The target was a BON domain-containing protein from Methylobacteriaceae.

Target sequence: MEDRYLRRFVVDELDYDPRVTAAHIGVAVENGVVTLTGHVASYAEKATAERIAMHVRGVRAVVDGVEVRYPDDCRIGDEELADRCVRAIAWDVTVPPGSVEIKVEKGCVTLSGWVERYDQKAAAERALRRLAGVADIVNLVGVCPAHNEAQA

Starting binder sequence: MSLKDIPKSLKRKILRALERKEGDDLMDYSIEPSEEDPNVIIAEVERPSSEGMIYYYFQRISDDELKLLIRAEVPKSR

Computed backbone of the complex, before any changes:
């Protein structure tokens, strides 16, 4: 499928979805690789835009360069955000206790540590996607069978 | 003992975990029960080397057993 048709399909899907305000999202396509640029009002919206683009037939990959710009009334500090992140991950039954660490800086949440399965890594990131105040998530959790950082 | 008191054995285990992970950065710290969940213990570590806070969340299992839930780092550069 030619890239210009793919781009139009992606733009149309973003415009039609009520969960995403696509007015500030730019779309470029090269060899079936979609690059998203611009900004949205929440991390949940950014993640939804990426998912919409990925599910368009013919799209091979998505480069998500969309920035999150929370409205002014979303002003929690990094310590409060860290506490919310910890609680979201700690209560997720899929993420092994002690397996994941976080770092919170300027709303960017970096996940690190080691888990045995990819679904455990994905669960940690998913737990954070819906939190208000998250500007970005960088998931550096390694997946290594038989690795367990919970050992004393 | 009340749920607000942290047994000495648990405090020792927490301190060893802090020492193992933070090393020379372990100078100023506190260990307190969570206000929201009496079975969660929070250790706060102030880092002289990177200027910021590190928070350890532990689950209290018994008077002699706990497990680390998560370590969170909040650097000062806001």
């Amino acid at each position: 499928m030619e890239d210009r048709y793919l781009r139009r399909f992606v733009v149309d899907e973003l415009d039609y979805d009520p969960r995403v305000t696509a007015a500030h999202i730019g779309v470029a396509v090269e060899n079936g690789v979609v690059t998203l640029t611009g900004h949205v009002a929440s991390y949940a919206e950014k993640a939804t835009a990426e998912r919409i683009a990925m599910h368009v037939r013919g799209v091979r990959a998505v480069v998500d360069g969309v920035e999150v710009r929370y409205p002014d009334d979303c002003r929690i500090g990094d310590e409060e955000l860290a506490d919310r992140c910890v609680r979201a991950i700690a209560w997720d039954v899929t993420v092994p206790p002690g397996s994941v660490e976080i770092k919170v800086e300027k709303g960017c949440v970096t996940l690190s540590g080691w888990v045995e399965r990819y679904d455990q890594k994905a669960a940690a990131e998913r737990a954070l996607r819906r939190l208000a105040g998250v500007a970005d998530i960088v998931n550096l959790v390694g997946v290594c069978p038989a690795h367990n950082e919970a050992q004393a | 003992m009340s749920l607000k008191d942290i047994p000495k054995s648990l405090k020792r285990k927490i301190l060893r975990a802090l020492e193992r992970k933070e090393g020379d950065d372990l100078m100023d710290y506190s260990i307190e029960p969570s206000e929201e969940d009496p079975n969660v213990i929070i250790a706060e570590v102030e880092r002289p080397s990177s200027e910021g806070m590190i928070y350890y969340y532990f689950q209290r299992i018994s008077d002699d057993e706990l497990k680390l839930l998560i370590r969170a780092e909040v650097p000062k550069s806001r």

All structures and binding outcomes here were computed, and none was checked by experiment.

We began with M1P and E73D, and the variant looked, in prediction, like a better binder than the starting design. Binder position 1 made no steady contact either way. Asp73, in the binder's fourth strand, kept the backbone hydrogen bonds to target Ile102 and Val104 and still rested against Lys103. Elsewhere, binder Ser77 gained a hydrogen bond to target Asp78, while Leu68 and Leu69 lost some packing. Neither replacement could be credited alone, and together they became the baseline.

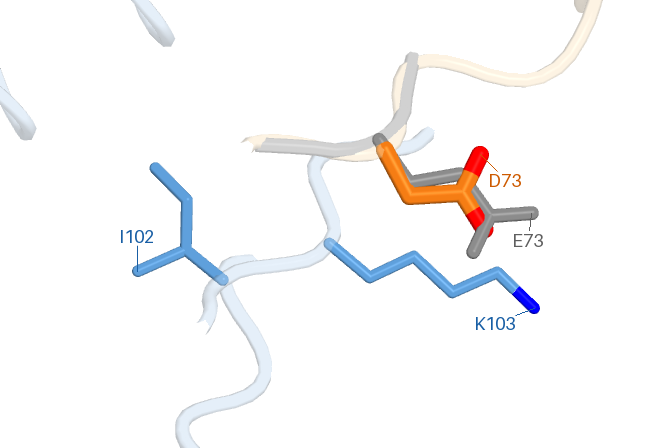
E73D beside target Ile102 and Lys103, with the old side chain gray, the new one orange and target residues blue. Only one of the repeated predictions is pictured each time, with dashes for its possible hydrogen bonds; the text follows the consensus of the predictions, so the two can differ.

Round two tried L68D and R71Q, for which far weaker binding was expected. No reliable pose emerged. On the fourth strand, Leu68 had bonded through its backbone to target Gly98, and Arg71 had formed a salt bridge with target Glu101. Removing that positive charge while adding a negative one may have disrupted the pairing of the two chains.

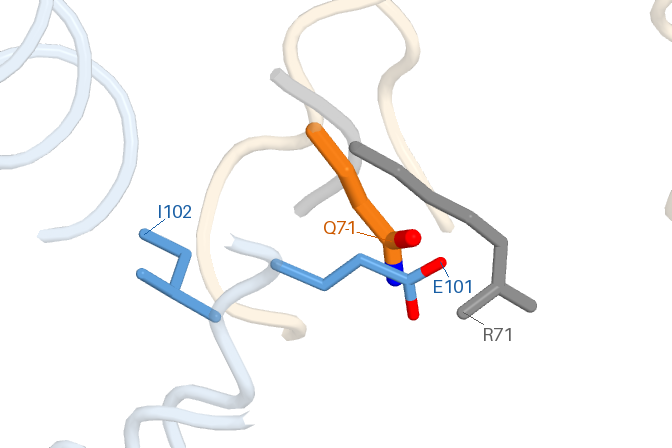
R71Q overlaid on the earlier pose, near target Glu101 and Ile102.

With L69F and P75L, predicted engagement of the target waned. Phe69 reached target Val86, Ile89, Ala90 and Pro97, and Leu75 added a backbone bond to Val104. But the binder's Lys67, Leu68 and Ser77 each lost a contact, so the new interactions perhaps came at the expense of the strand's overall fit.

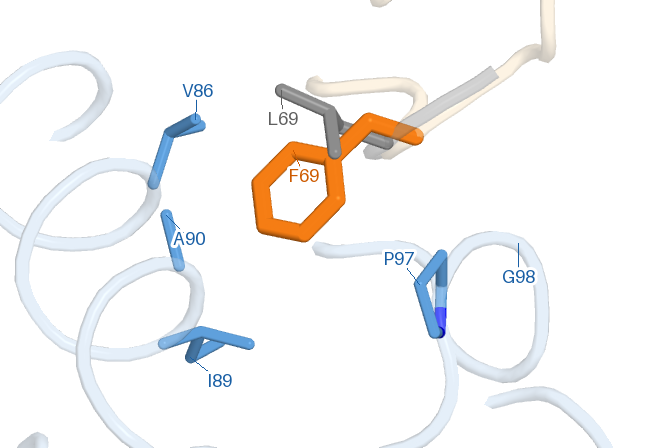
L69F among target Val86, Ile89, Ala90, Pro97 and Gly98.

E36M left the modelled hold on the target about as it was. In a binder loop, Glu36 had only grazed target Arg87, whereas methionine lay against it. Binder Ser77 lost its hydrogen bond, and the baseline stayed.

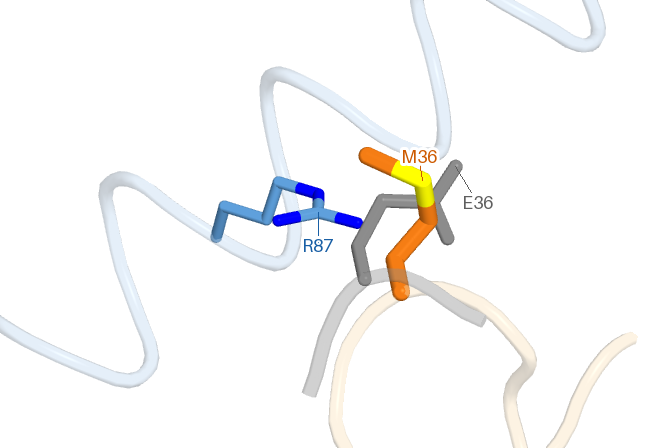
E36M next to target Arg87.

The Y57E and I70Q variant looked like a far worse binder, with no dependable pose predicted. Tyr57, on the binder's third strand, had hydrogen-bonded to target Asp83 and covered Val86, while Ile70 had nestled against target Val86, Ile89 and Val100. Polar side chains probably suited this greasy patch poorly, and Asp83 may have repelled the glutamate.

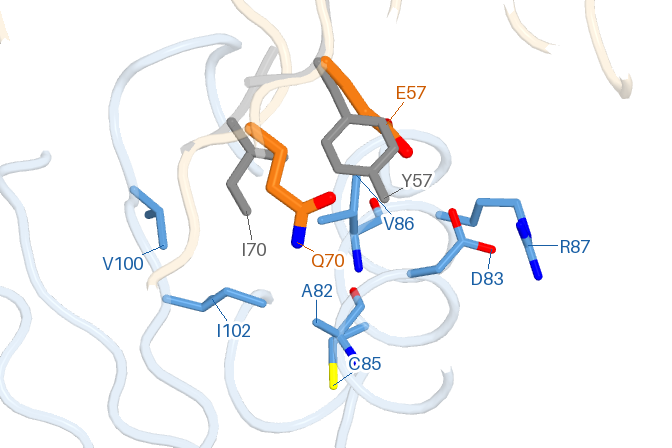
Y57E and I70Q overlaid on the earlier pose, near target Asp83, Val86 and Val100.

In round six, I70L and V74A were also expected to bind far more weakly, and the complex could not be placed with confidence. Leucine kept position 70 hydrophobic but changed its branching, and alanine trimmed a side chain that had leaned on target Asp78 and Glu79. Either could have spoiled a close fit.

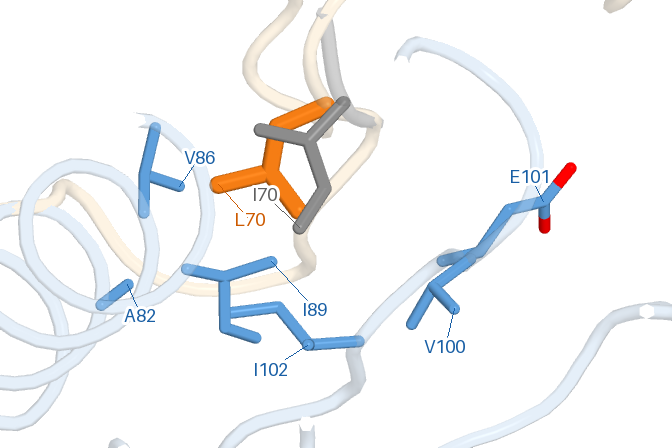
I70L overlaid on the earlier pose, near target Val86, Ile89 and Val100.

With Y55I and L68N, computed engagement fell sharply. Tyr55, on the third strand, had rested on target Glu79, which isoleucine only brushed, although binder Met53 now touched it. Asn68 kept the backbone bond to target Gly98, and Ser77 lost its bond to Asp78. The missing aromatic ring may have mattered, but so might the polar residue at 68.

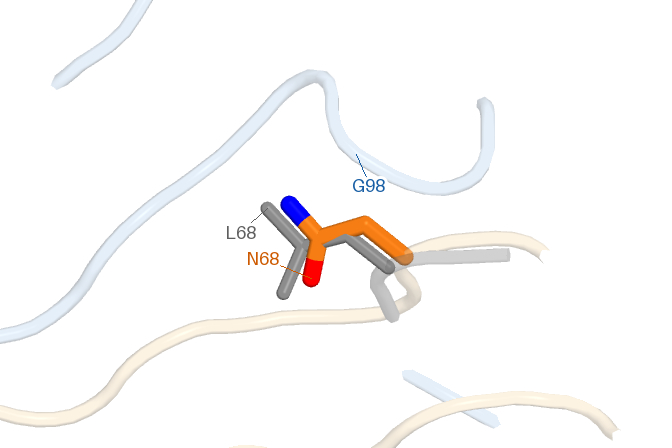
L68N beside target Gly98.

K21N and I70V left the predicted hold far looser, without a trustworthy pose. The first replacement removed a salt bridge from the binder's first helix to target Glu101. The second took a carbon from the side chain on the hydrophobic patch. Their effects could not be separated.

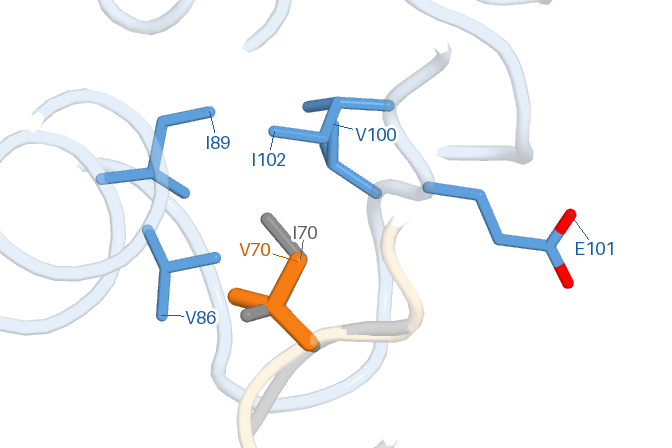
I70V near target Val86, Ile89 and Val100.

Round nine brought A72W and D73G, which looked far worse in prediction and gave no convincing pose. Ala72 had sat against target Ile102, probably with little room for tryptophan. Glycine at 73 may also have made the strand too flexible where it bonded to target Ile102 and Val104.

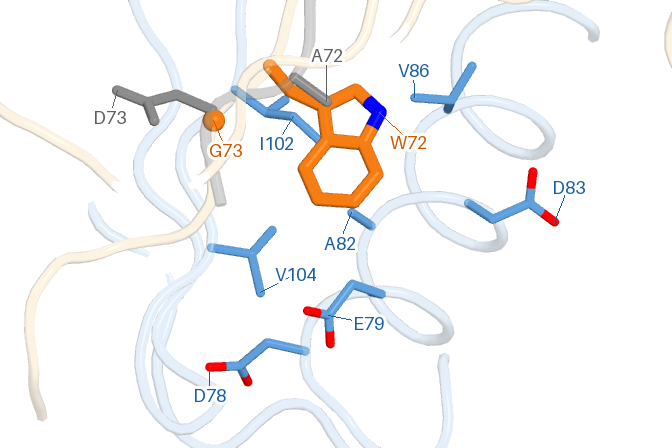
A72W and D73G overlaid on the earlier pose, near target Val86, Ile102 and Val104.

L69G alone was expected to bind more weakly than the baseline. The backbone bond to target Gly98 survived, but neighbouring Lys67 came off target Pro97. Leucine may have helped by keeping this end of the strand in shape, something glycine does poorly.

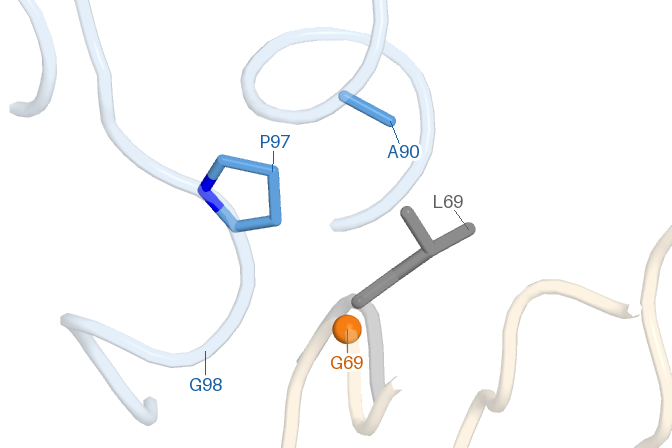
L69G near target Ala90, Pro97 and Gly98.

With A17V and E36K, predicted engagement intensified. Helix position 17 had no lasting target contact before or after. Lys36 formed salt bridges with target Glu80 and Asp83 and lay against Arg87 despite their like charges, while binder Ser77 lost its hydrogen bond. The new bridges were the likeliest explanation, though Val17 could have helped indirectly. Both replacements entered the baseline.

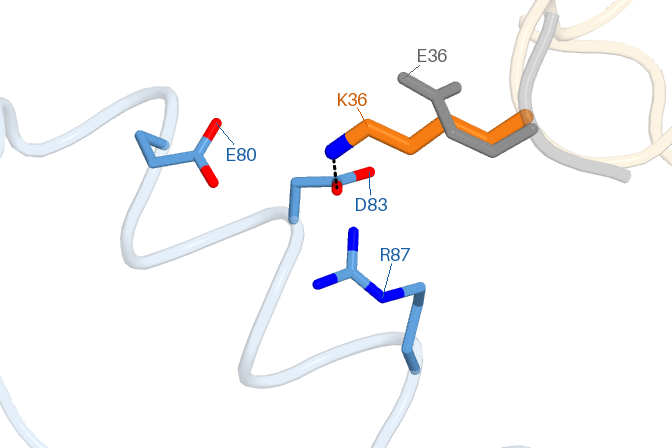
E36K with target Glu80, Asp83 and Arg87.

S34D made the modelled hold tighter. Ser34, in the same binder loop, had made no steady contact, but aspartate formed a salt bridge with target Arg87. The loop now offered opposite charges to both Asp83 and Arg87 on the target's helix, which plausibly explained the gain. This replacement was carried forward too.

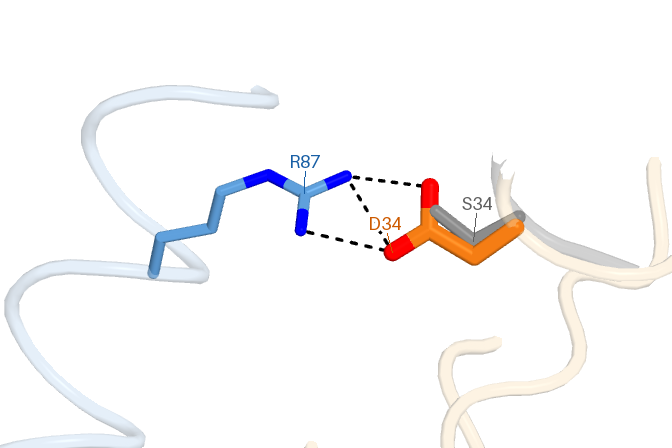
S34D facing target Arg87.

The R71W and A72S variant looked like a far worse binder, and the prediction settled on no reliable pose. Tryptophan could not reproduce the arginine's salt bridge to target Glu101, and serine put a hydroxyl against hydrophobic target Ile102. Either mismatch might have unsettled the strand.

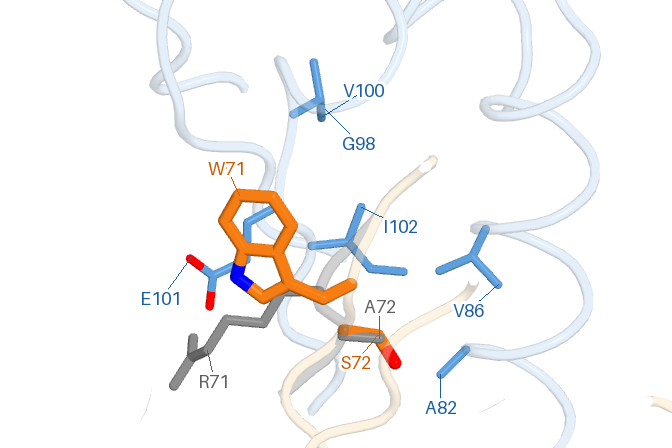
R71W and A72S near target Val100, Glu101 and Ile102.

Round fourteen, Y55H with D73E, was expected to bind more weakly. His55 still touched and hydrogen-bonded to target Glu79, and Glu73 kept the same partners as aspartate, so the contacts did not explain the decline. It was consistent with the first round in favoring Asp73, but neither round tested that position alone.

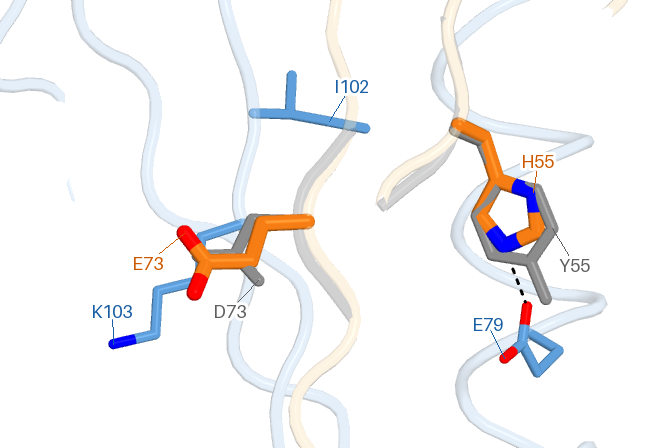
Y55H and D73E with target Glu79, Ile102 and Lys103.

With Y57A and S77T, computed engagement dropped steeply. Alanine lost the tyrosine's hydrogen bond to target Asp83 and scarcely reached Val86. In the binder's tail, Thr77 still touched target Lys106 but lacked the bond to Asp78 that Ser77 made in the current baseline. Binder Lys36 also lost its contacts with Asp83 and Arg87, suggesting a wider loosening along the target's helix.

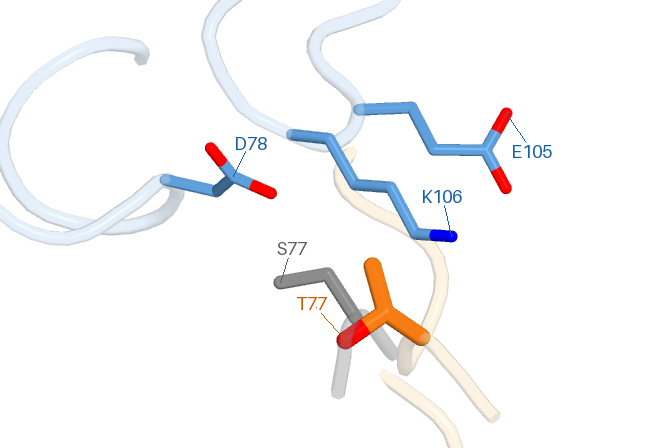
S77T near target Asp78, Glu105 and Lys106.

K36S and I42V left the predicted hold looser. Ser36 hydrogen-bonded to target Arg87 but gave up the salt bridge to Asp83, and position 42, on the binder's second strand, lost its faint touch on Arg87. This fitted a useful role for the lysine's charge, without isolating it.

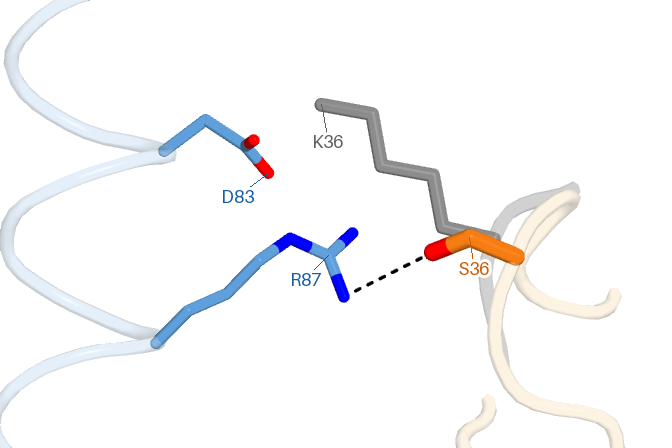
K36S near target Asp83 and Arg87.

V74E looked, in prediction, like a far worse binder, with no credible pose. Val74 had rested against target Asp78 and Glu79, so the replacement put a negative charge beside two others. Repulsion was the likely cause.

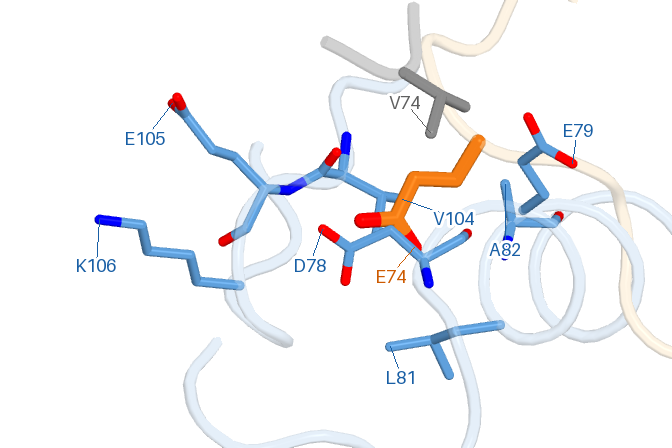
V74E overlaid on the earlier pose, near target Asp78 and Glu79.

The best design was therefore the baseline from round twelve, carrying M1P, A17V, S34D, E36K and E73D. It was predicted to bind far better than the starting design, with a confidently modelled interface.

Final binder sequence: PSLKDIPKSLKRKILRVLERKEGDDLMDYSIEPDEKDPNVIIAEVERPSSEGMIYYYFQRISDDELKLLIRADVPKSR

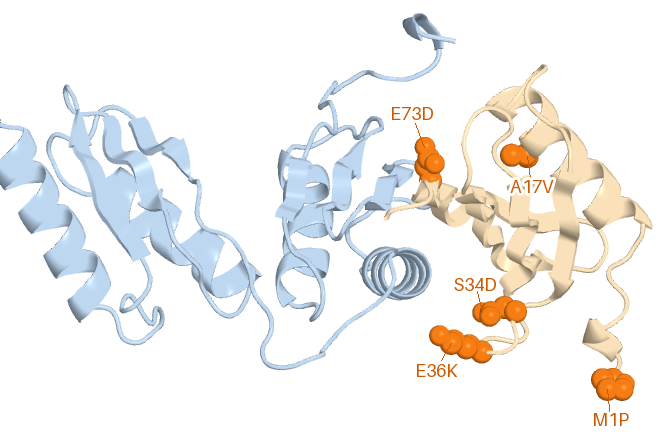
The final complex, with the target pale blue, the binder pale orange and side chains that differ from the start as orange spheres.

Taken together, the predictions favored a binder whose fourth strand paired its backbone with target Gly98, Ile102 and Val104. Along that strand they favored leucines at 68 and 69, isoleucine at 70 against target Val86 and Ile89, a small nonpolar residue at 72, aspartate at 73 and valine at 74. Beside it, binder Tyr55 and Tyr57 supplied rings and hydrogen bonds to the target's helix. Matching charges completed the interface: binder Lys21 and Arg71 for target Glu101, Lys36 for Asp83, and Asp34 for Arg87.

The clearest things to avoid were a negative charge at binder position 74 and glycine at 69. Variants that altered Ile70, even conservatively, or replaced Arg71, Ala72 or either tyrosine also fared worse, though always alongside a second replacement. Extra contacts alone did not ensure a better prediction. The best-supported gain came from leaving the strand intact and giving a nearby loop a charge opposite to the one it faced.